User: A tryptophan sits on a helix just past two acidic residues in my target, histidinol-phosphate transaminase from Actinomycetota. My binder is an antibody Fv.

Target: MEARVARIAEERGRVAAALRDLPVDSWPSDANFILFRPRDRAADEVWGALLTHSVLIRNCADWDGLRGCLRVTIGTAEENDRFLHALKESL

Starting Fv: VH: QVQLVQSGAEVKKPGASVKVSCKAFGYNFTNYFMHWVRQAPGQGLEWVGWIMPHVIIARYAQKFQGRVTMTRDTSISTAYMELSRLRSDDTAVYYCARKNVRRPSRQLSWGQGTMVTVSS VL: DIQMTQSPSSVSASVGDRVTIACQASQYIDTVLNWYQQRPGKAPQLLIYAASKLQSGVPSRFSGSGSGTDFTLTINSLQPEDFATYYCQQTLNTPRTFGGGTKLEIK

A model of the two together, with the target as the first chain:
Amino acid sequence: MEARVARIAEERGRVAAALRDLPVDSWPSDANFILFRPRDRAADEVWGALLTHSVLIRNCADWDGLRGCLRVTIGTAEENDRFLHALKESL
Amino acid sequence: QVQLVQSGAEVKKPGASVKVSCKAFGYNFTNYFMHWVRQAPGQGLEWVGWIMPHVIIARYAQKFQGRVTMTRDTSISTAYMELSRLRSDDTAVYYCARKNVRRPSRQLSWGQGTMVTVSS
Amino acid sequence: DIQMTQSPSSVSASVGDRVTIACQASQYIDTVLNWYQQRPGKAPQLLIYAASKLQSGVPSRFSGSGSGTDFTLTINSLQPEDFATYYCQQTLNTPRTFGGGTKLEIK
Repeated sequence: MEARVARIAEERGRVAAALRDLPVDSWPSDANFILFRPRDRAADEVWGALLTHSVLIRNCADWDGLRGCLRVTIGTAEENDRFLHALKESL
Repeated sequence: QVQLVQSGAEVKKPGASVKVSCKAFGYNFTNYFMHWVRQAPGQGLEWVGWIMPHVIIARYAQKFQGRVTMTRDTSISTAYMELSRLRSDDTAVYYCARKNVRRPSRQLSWGQGTMVTVSS
Repeated sequence: DIQMTQSPSSVSASVGDRVTIACQASQYIDTVLNWYQQRPGKAPQLLIYAASKLQSGVPSRFSGSGSGTDFTLTINSLQPEDFATYYCQQTLNTPRTFGGGTKLEIK
């Protein structure tokens, strides 16, 4: 349990850093997810594009206070790499 | 090189339904969003909705909820927009337009438009 | 829904003139905004995406600027083929609303 928590925190930090280099806004998190908003493309289009790469994340775009936002759950390093690669192709 | 060909003009009475087709040539149909946009005579553009071809998920403008259905048939590379309970203010040219799902498209491909006239 | 207010509704100009068209969103949309050109009897064509990025094949005399709620399309040194109607569109969320259009006419 503690090793998994530490790995999630490490991967969250790595994914957050990668997001800062992309055309998205993102917000700090202590949870097992990161909230971000694409700047140059509608969130539901990015969400749909990620699905074509077999990457499913949560579309929060219609939630009060979270317009245009998407939510990615931090997974394994491999899952996070698949997300980051797919996101670069989807923005 | 990318071509969208729409069905022909239609004349309908109030209360009827219309189903406009949009056939795609020259690309993999399921890799693109299909948007529908209408334009009443002498008026501006109005977004109706879109369908995500990969998973058949559609989103509609609120004013069309309950009256519009967007579908697709991948075996013949064709998208459809059906609008029911037609009113005279639904008279417009209806365009389909495709946008690349996986990358930001630097090109939008538009159909030629389908005139739908609703009159009593 | 996010309302898009476009001004002016029409403008008369001569070849070689510089024209500026404004678009205002009723809510913050960051830079998630497109500009389209529509010639009479034709479908619209994309000119600018993400507020300021030129679509491939669009002449450099077209430019877009703005973020948040206030956006501008500028056409430097008008050409005969530029006389058309121009629309902005927010693409942040559903419905993807258009501005009312600006008709650019030859003087």

How are edits to it compared?

Expert: Each round tests an edit against the parent sequence, the best design so far. All structures, and all gains or losses in binding, are computed rather than measured. HC and LC mark the binder's heavy and light chains, each numbered sequentially rather than by an antibody scheme.

User: LC K53, in CDR-L2, forms a salt bridge with target D40. Characterise the binding outcome of LC K53→P.

Expert: Impaired binding is predicted, and the Fv cannot be placed reliably. Proline removes the positive charge and may also distort the loop. The parent sequence stays.

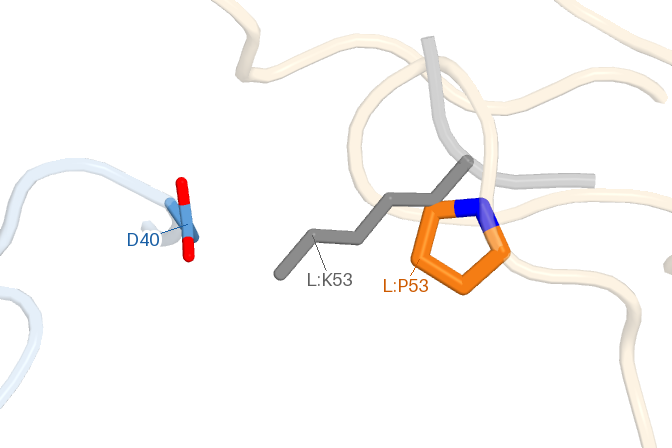
LC K53→P is shown near target D40, with the old side chain gray, the new one orange and the target's residues blue. Each close-up shows one of several predicted models, with close polar atoms joined by dashes; the text follows the consensus of the predictions, so the two can differ.

User: LC A50, in the same loop, rests against target D40. If LC A50→Q were made, would binding suffer?

Expert: No, it is predicted to hold steady. Glutamine only grazes target D40, while LC K53 loses its salt bridge and LC T31 its hydrogen bond to the target R39 backbone. The contacts don't explain why those losses cost so little. The edit is not kept.

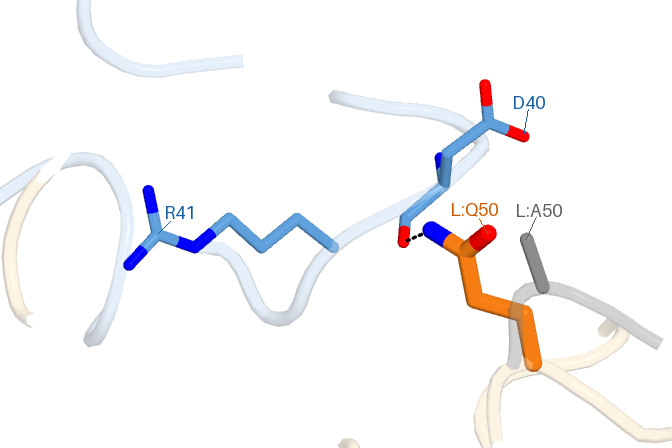
LC A50→Q is shown with target D40 and R41.

User: HC V101, in CDR-H3, touches target A49 and T52, and its backbone hydrogen-bonds to target R41. Is the HC V101→D variant going to bind worse?

Expert: Yes, worse by prediction, with no dependable bound structure. Burying a carboxylate against this helix, near acidic target E45, is probably costly. Valine stays.

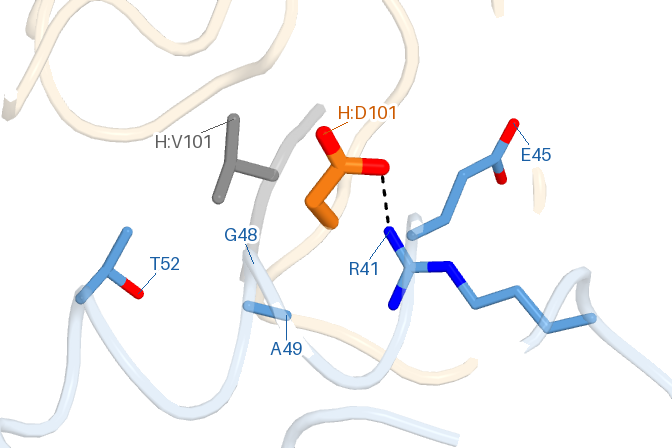
HC V101→D is shown with target R41, E45, A49 and T52.

User: HC R103, also in CDR-H3, only brushes target R41 and E89. Does HC R103→T undermine what the parent sequence does well?

Expert: No, modelled binding keeps pace. Threonine lies against target L91, and HC R106 gains a hydrogen bond to that residue's backbone. The arginine seems to contribute little here, but with no clear gain the parent sequence stands.

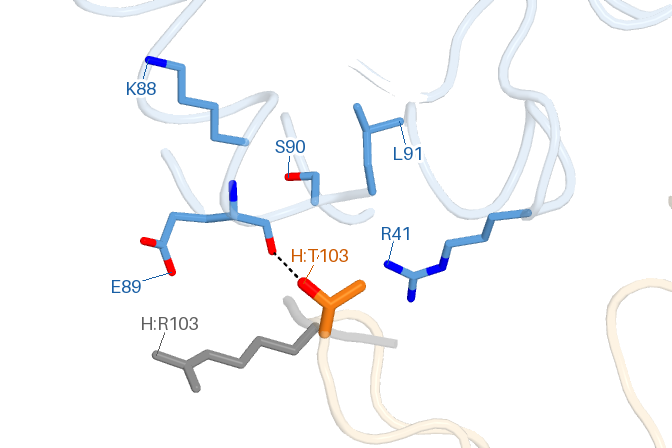
HC R103→T is shown with target R41, E89 and L91.

User: LC D30, in CDR-L1, sits close to another negative charge, target D25. Characterise the outcome of LC D30→N.

Expert: Improved binding is predicted. Asparagine settles against target R39, and HC P104 meets target R41, though the HC N100 backbone loses its hydrogen bond to that arginine. A neutral amide of similar size probably relieves the repulsion. This edit is carried forward.

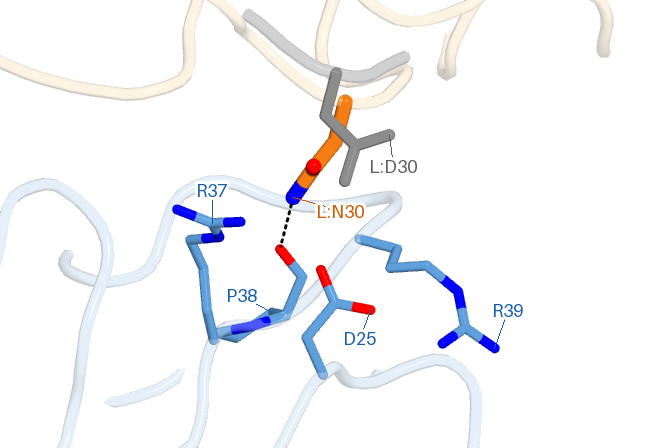
LC D30→N is shown with target D25, R37, P38 and R39.

User: HC R102, in CDR-H3, lies along target T52 and H53, hydrogen-bonding to the threonine's side chain and backbone. With HC R102→I, would binding suffer?

Expert: Yes, it is expected to suffer, and no trustworthy complex emerges. Isoleucine is short and branched, and its side chain cannot hydrogen-bond, which likely explains the loss. Arginine stays.

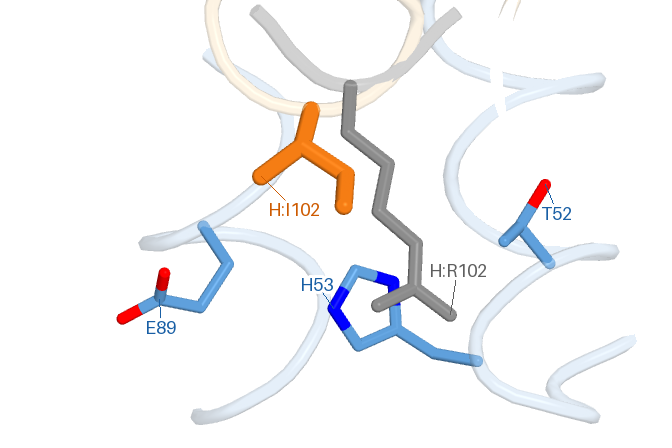
HC R102→I is shown with target T52, H53 and E89.

User: Is HC R102→L, at that same contact with target T52 and H53, going to bind worse?

Expert: Yes, predicted binding is worse. Leucine merely skims those residues and their neighbours, and HC P104 leaves target R41, although LC N93 reaches target R67. Nonpolar contact apparently cannot replace arginine's hydrogen bonds, and the edit is dropped.

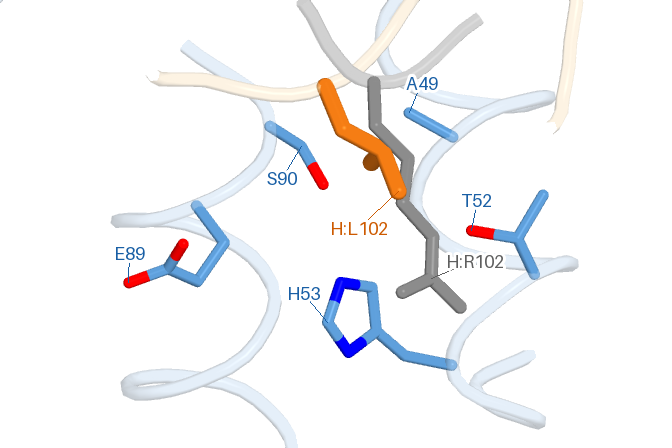
HC R102→L is shown with target A49, T52, H53, E89 and S90.

User: LC V32, in CDR-L1, nestles against target D40, R41 and A42. Does LC V32→D undermine the parent sequence?

Expert: Yes, severely in the prediction, and the binding arrangement becomes uncertain. Despite the nearby arginine, aspartate would probably have to shed water and sit beside the like charge of target D40. Valine remains.

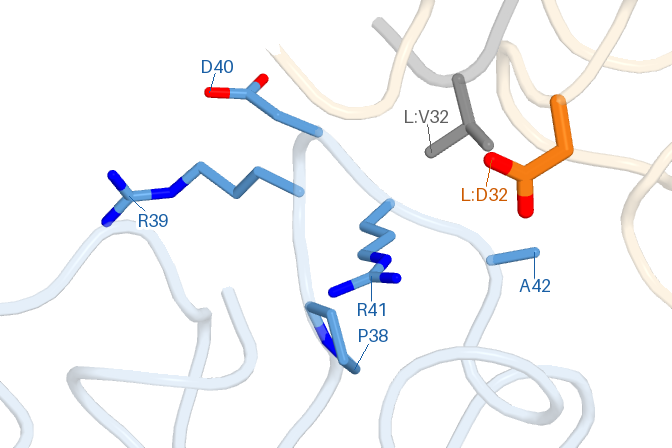
LC V32→D is shown with target P38 through A42.

User: HC F33, in CDR-H1, covers target E45 and G48. Characterise the outcome of HC F33→K.

Expert: Greatly impaired binding is predicted, without a reliable placement. Lysine could in principle pair with the glutamate, but it likely cannot cover the helix as a flat ring does, especially where glycine leaves the surface open. Phenylalanine stays.

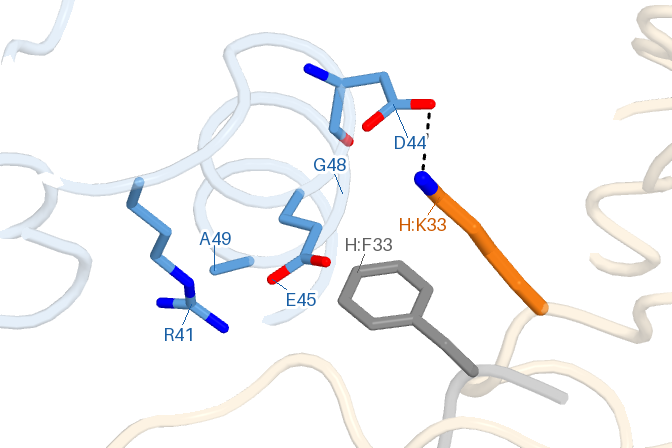
HC F33→K is shown with target D44, E45 and G48.

User: HC V101 now touches target A49 and keeps its backbone bond to target R41. If HC V101→L were made, would binding suffer?

Expert: No, computed binding actually improves. Leucine keeps that bond and spreads across target E45, G48 and A49. HC R103 and HC R106 gain hydrogen bonds to the target backbone at L91 and E89 respectively. HC F33 trades target G48 for D44, while HC K99 and HC P104 lose some packing.

Given the aspartate result, this spot seems to suit a nonpolar side chain, with leucine filling it better than valine. The edit joins the parent sequence.

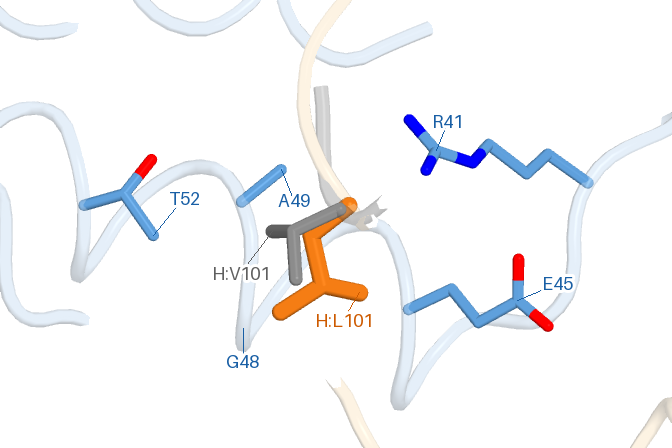
HC V101→L is shown with target R41, E45, G48 and A49.

User: LC R96, in CDR-L3, forms a salt bridge with target E45. Is the LC R96→S variant going to bind worse?

Expert: Yes, it is modelled as worse. Serine makes no lasting contact with the target, and other interactions fall away, including the HC R106 bond to target E89. This acidic stretch probably favors a long, positive partner, and arginine is retained.

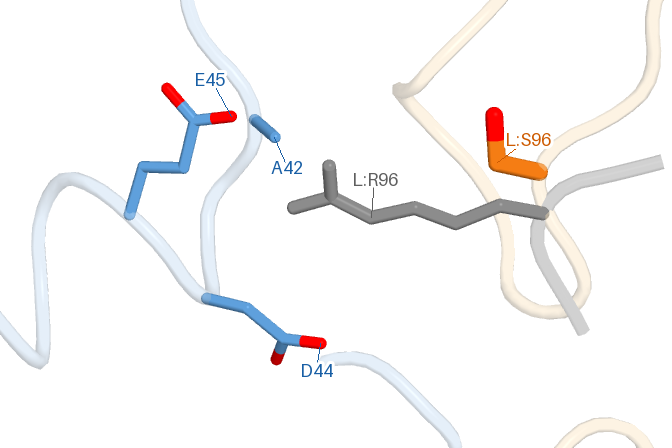
LC R96→S is shown with target A42, D44 and E45.

User: HC F33 now lies against target D44 and E45. Does HC F33→R undermine the parent sequence?

Expert: Yes, predicted binding falls sharply, and no convincing complex forms. As with lysine, positive charge appears to be no substitute for the ring's packing, even beside acidic residues. The edit is discarded.

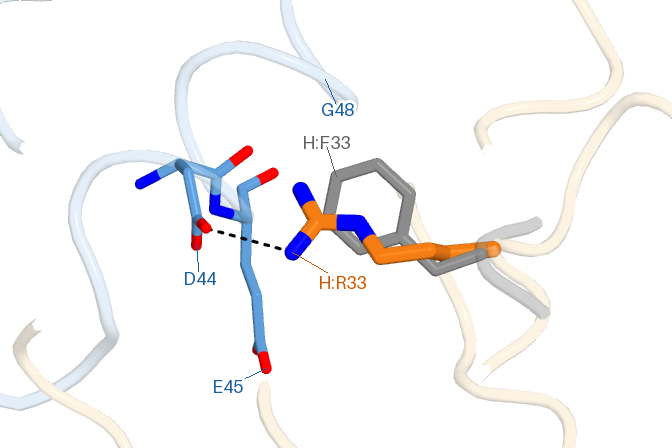
HC F33→R is shown with target D44, E45 and G48.

User: HC R102 still contacts target T52 and H53 and bonds to the threonine's backbone. Characterise the outcome of HC R102→F.

Expert: Much weaker binding is expected. The ring touches target A49, T52 and H53 but cannot make that bond. HC L101 also loses target E45 and G48, and HC F33 loses target D44, suggesting that the rigid bulk disturbs nearby packing. Arginine stays.

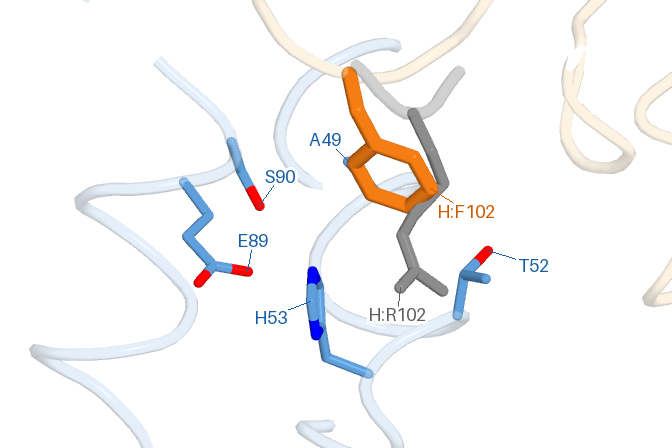
HC R102→F is shown with target A49, T52 and H53.

User: If HC R102→Q put a polar side chain at that contact with target T52 and H53, would binding suffer?

Expert: Yes, the prediction is that it would. Glutamine hydrogen-bonds to target T52, but lacks arginine's backbone bond and packing. Polarity alone seems insufficient, so reach and the guanidinium group probably both matter. The parent sequence is unchanged.

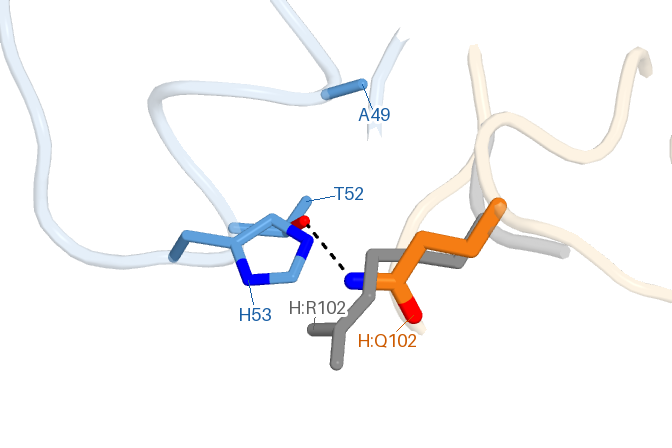
HC R102→Q is shown with target A49, T52 and H53.

User: HC N31, in CDR-H1, leans on target T52. Is the HC N31→V variant going to bind worse?

Expert: Yes, computed binding is worse. Valine still touches target T52, but HC R102 and HC R106 lose their bonds to the target backbone at T52 and E89. The branched side chain may act indirectly by nudging CDR-H3. Asparagine stays.

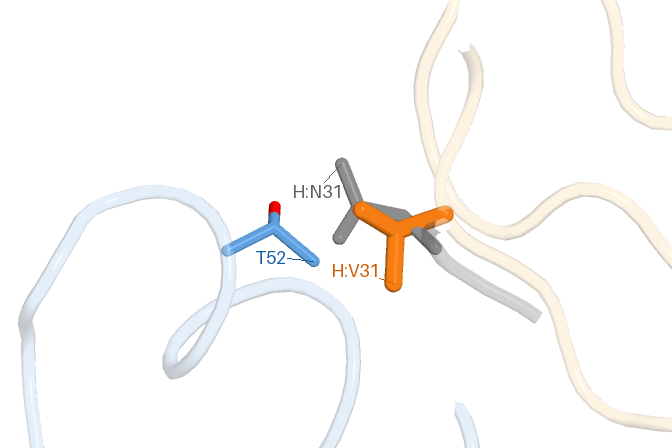
HC N31→V is shown with target T52.

User: LC P95, in CDR-L3, has no consistent contact with the target. Does LC P95→Q undermine what the parent sequence does well?

Expert: No, it is predicted to build on it. The new residue's backbone hydrogen-bonds to target D62, and LC N93 bonds to that aspartate too and touches target A61. LC R96 gives up its salt bridge with target E45, while HC K99 regains packing there.

Replacing proline frees a backbone NH and loosens the loop, which may matter more than glutamine's side chain. The edit is kept.

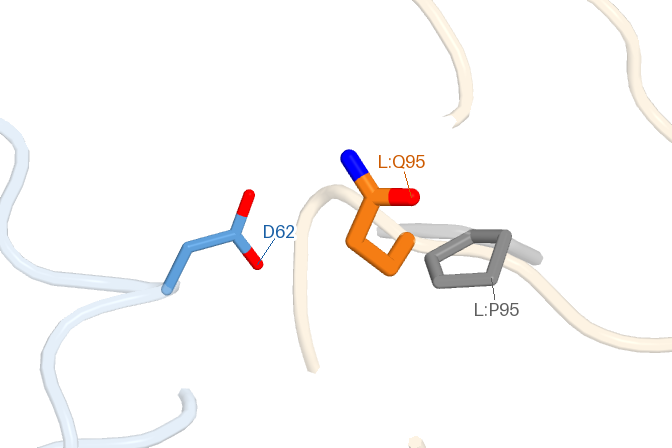
LC P95→Q is shown with target D62.

User: Which design ranks best overall?

Expert: The one carrying LC D30→N + HC V101→L + LC P95→Q. It is predicted to bind far better than the start, with a confidently modelled interface.

Its sequence: VH: QVQLVQSGAEVKKPGASVKVSCKAFGYNFTNYFMHWVRQAPGQGLEWVGWIMPHVIIARYAQKFQGRVTMTRDTSISTAYMELSRLRSDDTAVYYCARKNLRRPSRQLSWGQGTMVTVSS VL: DIQMTQSPSSVSASVGDRVTIACQASQYINTVLNWYQQRPGKAPQLLIYAASKLQSGVPSRFSGSGSGTDFTLTINSLQPEDFATYYCQQTLNTQRTFGGGTKLEIK

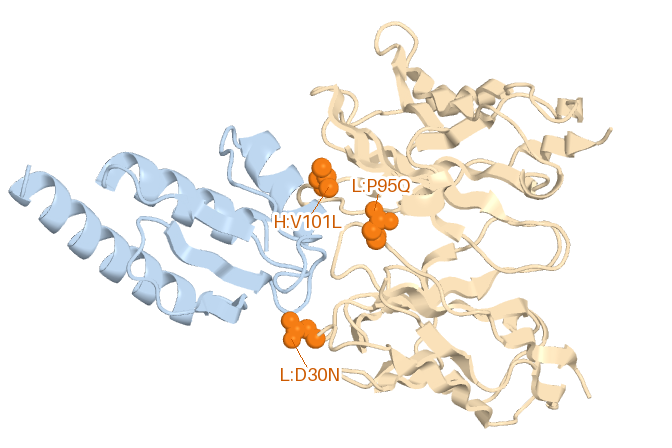
The whole complex is shown with the target pale blue, the binder pale orange and side chains that differ from the start as orange spheres.

User: What does this target want from a binder?

Expert: The predictions favor nonpolar packing at the centre: an aromatic ring at HC 33 and leucine at HC 101 on the target helix from D44 to A49, and valine at LC 32 against target D40 to A42.

Around that, they favor arginine at HC 102 to reach the target T52 backbone, with asparagine nearby at HC 31. Lysine at LC 53 pairs with target D40, and arginine at LC 96 with target D44 or E45. A neutral amide suits LC 30, and an available backbone NH seems to suit LC 95, facing target D62. LC 50 and HC 103 appear more tolerant.

They disfavor aspartate at LC 30, LC 32 or HC 101, proline at LC 53 or LC 95, positive charge in place of the HC 33 ring, and trading HC R102 for a nonpolar or shorter polar side chain.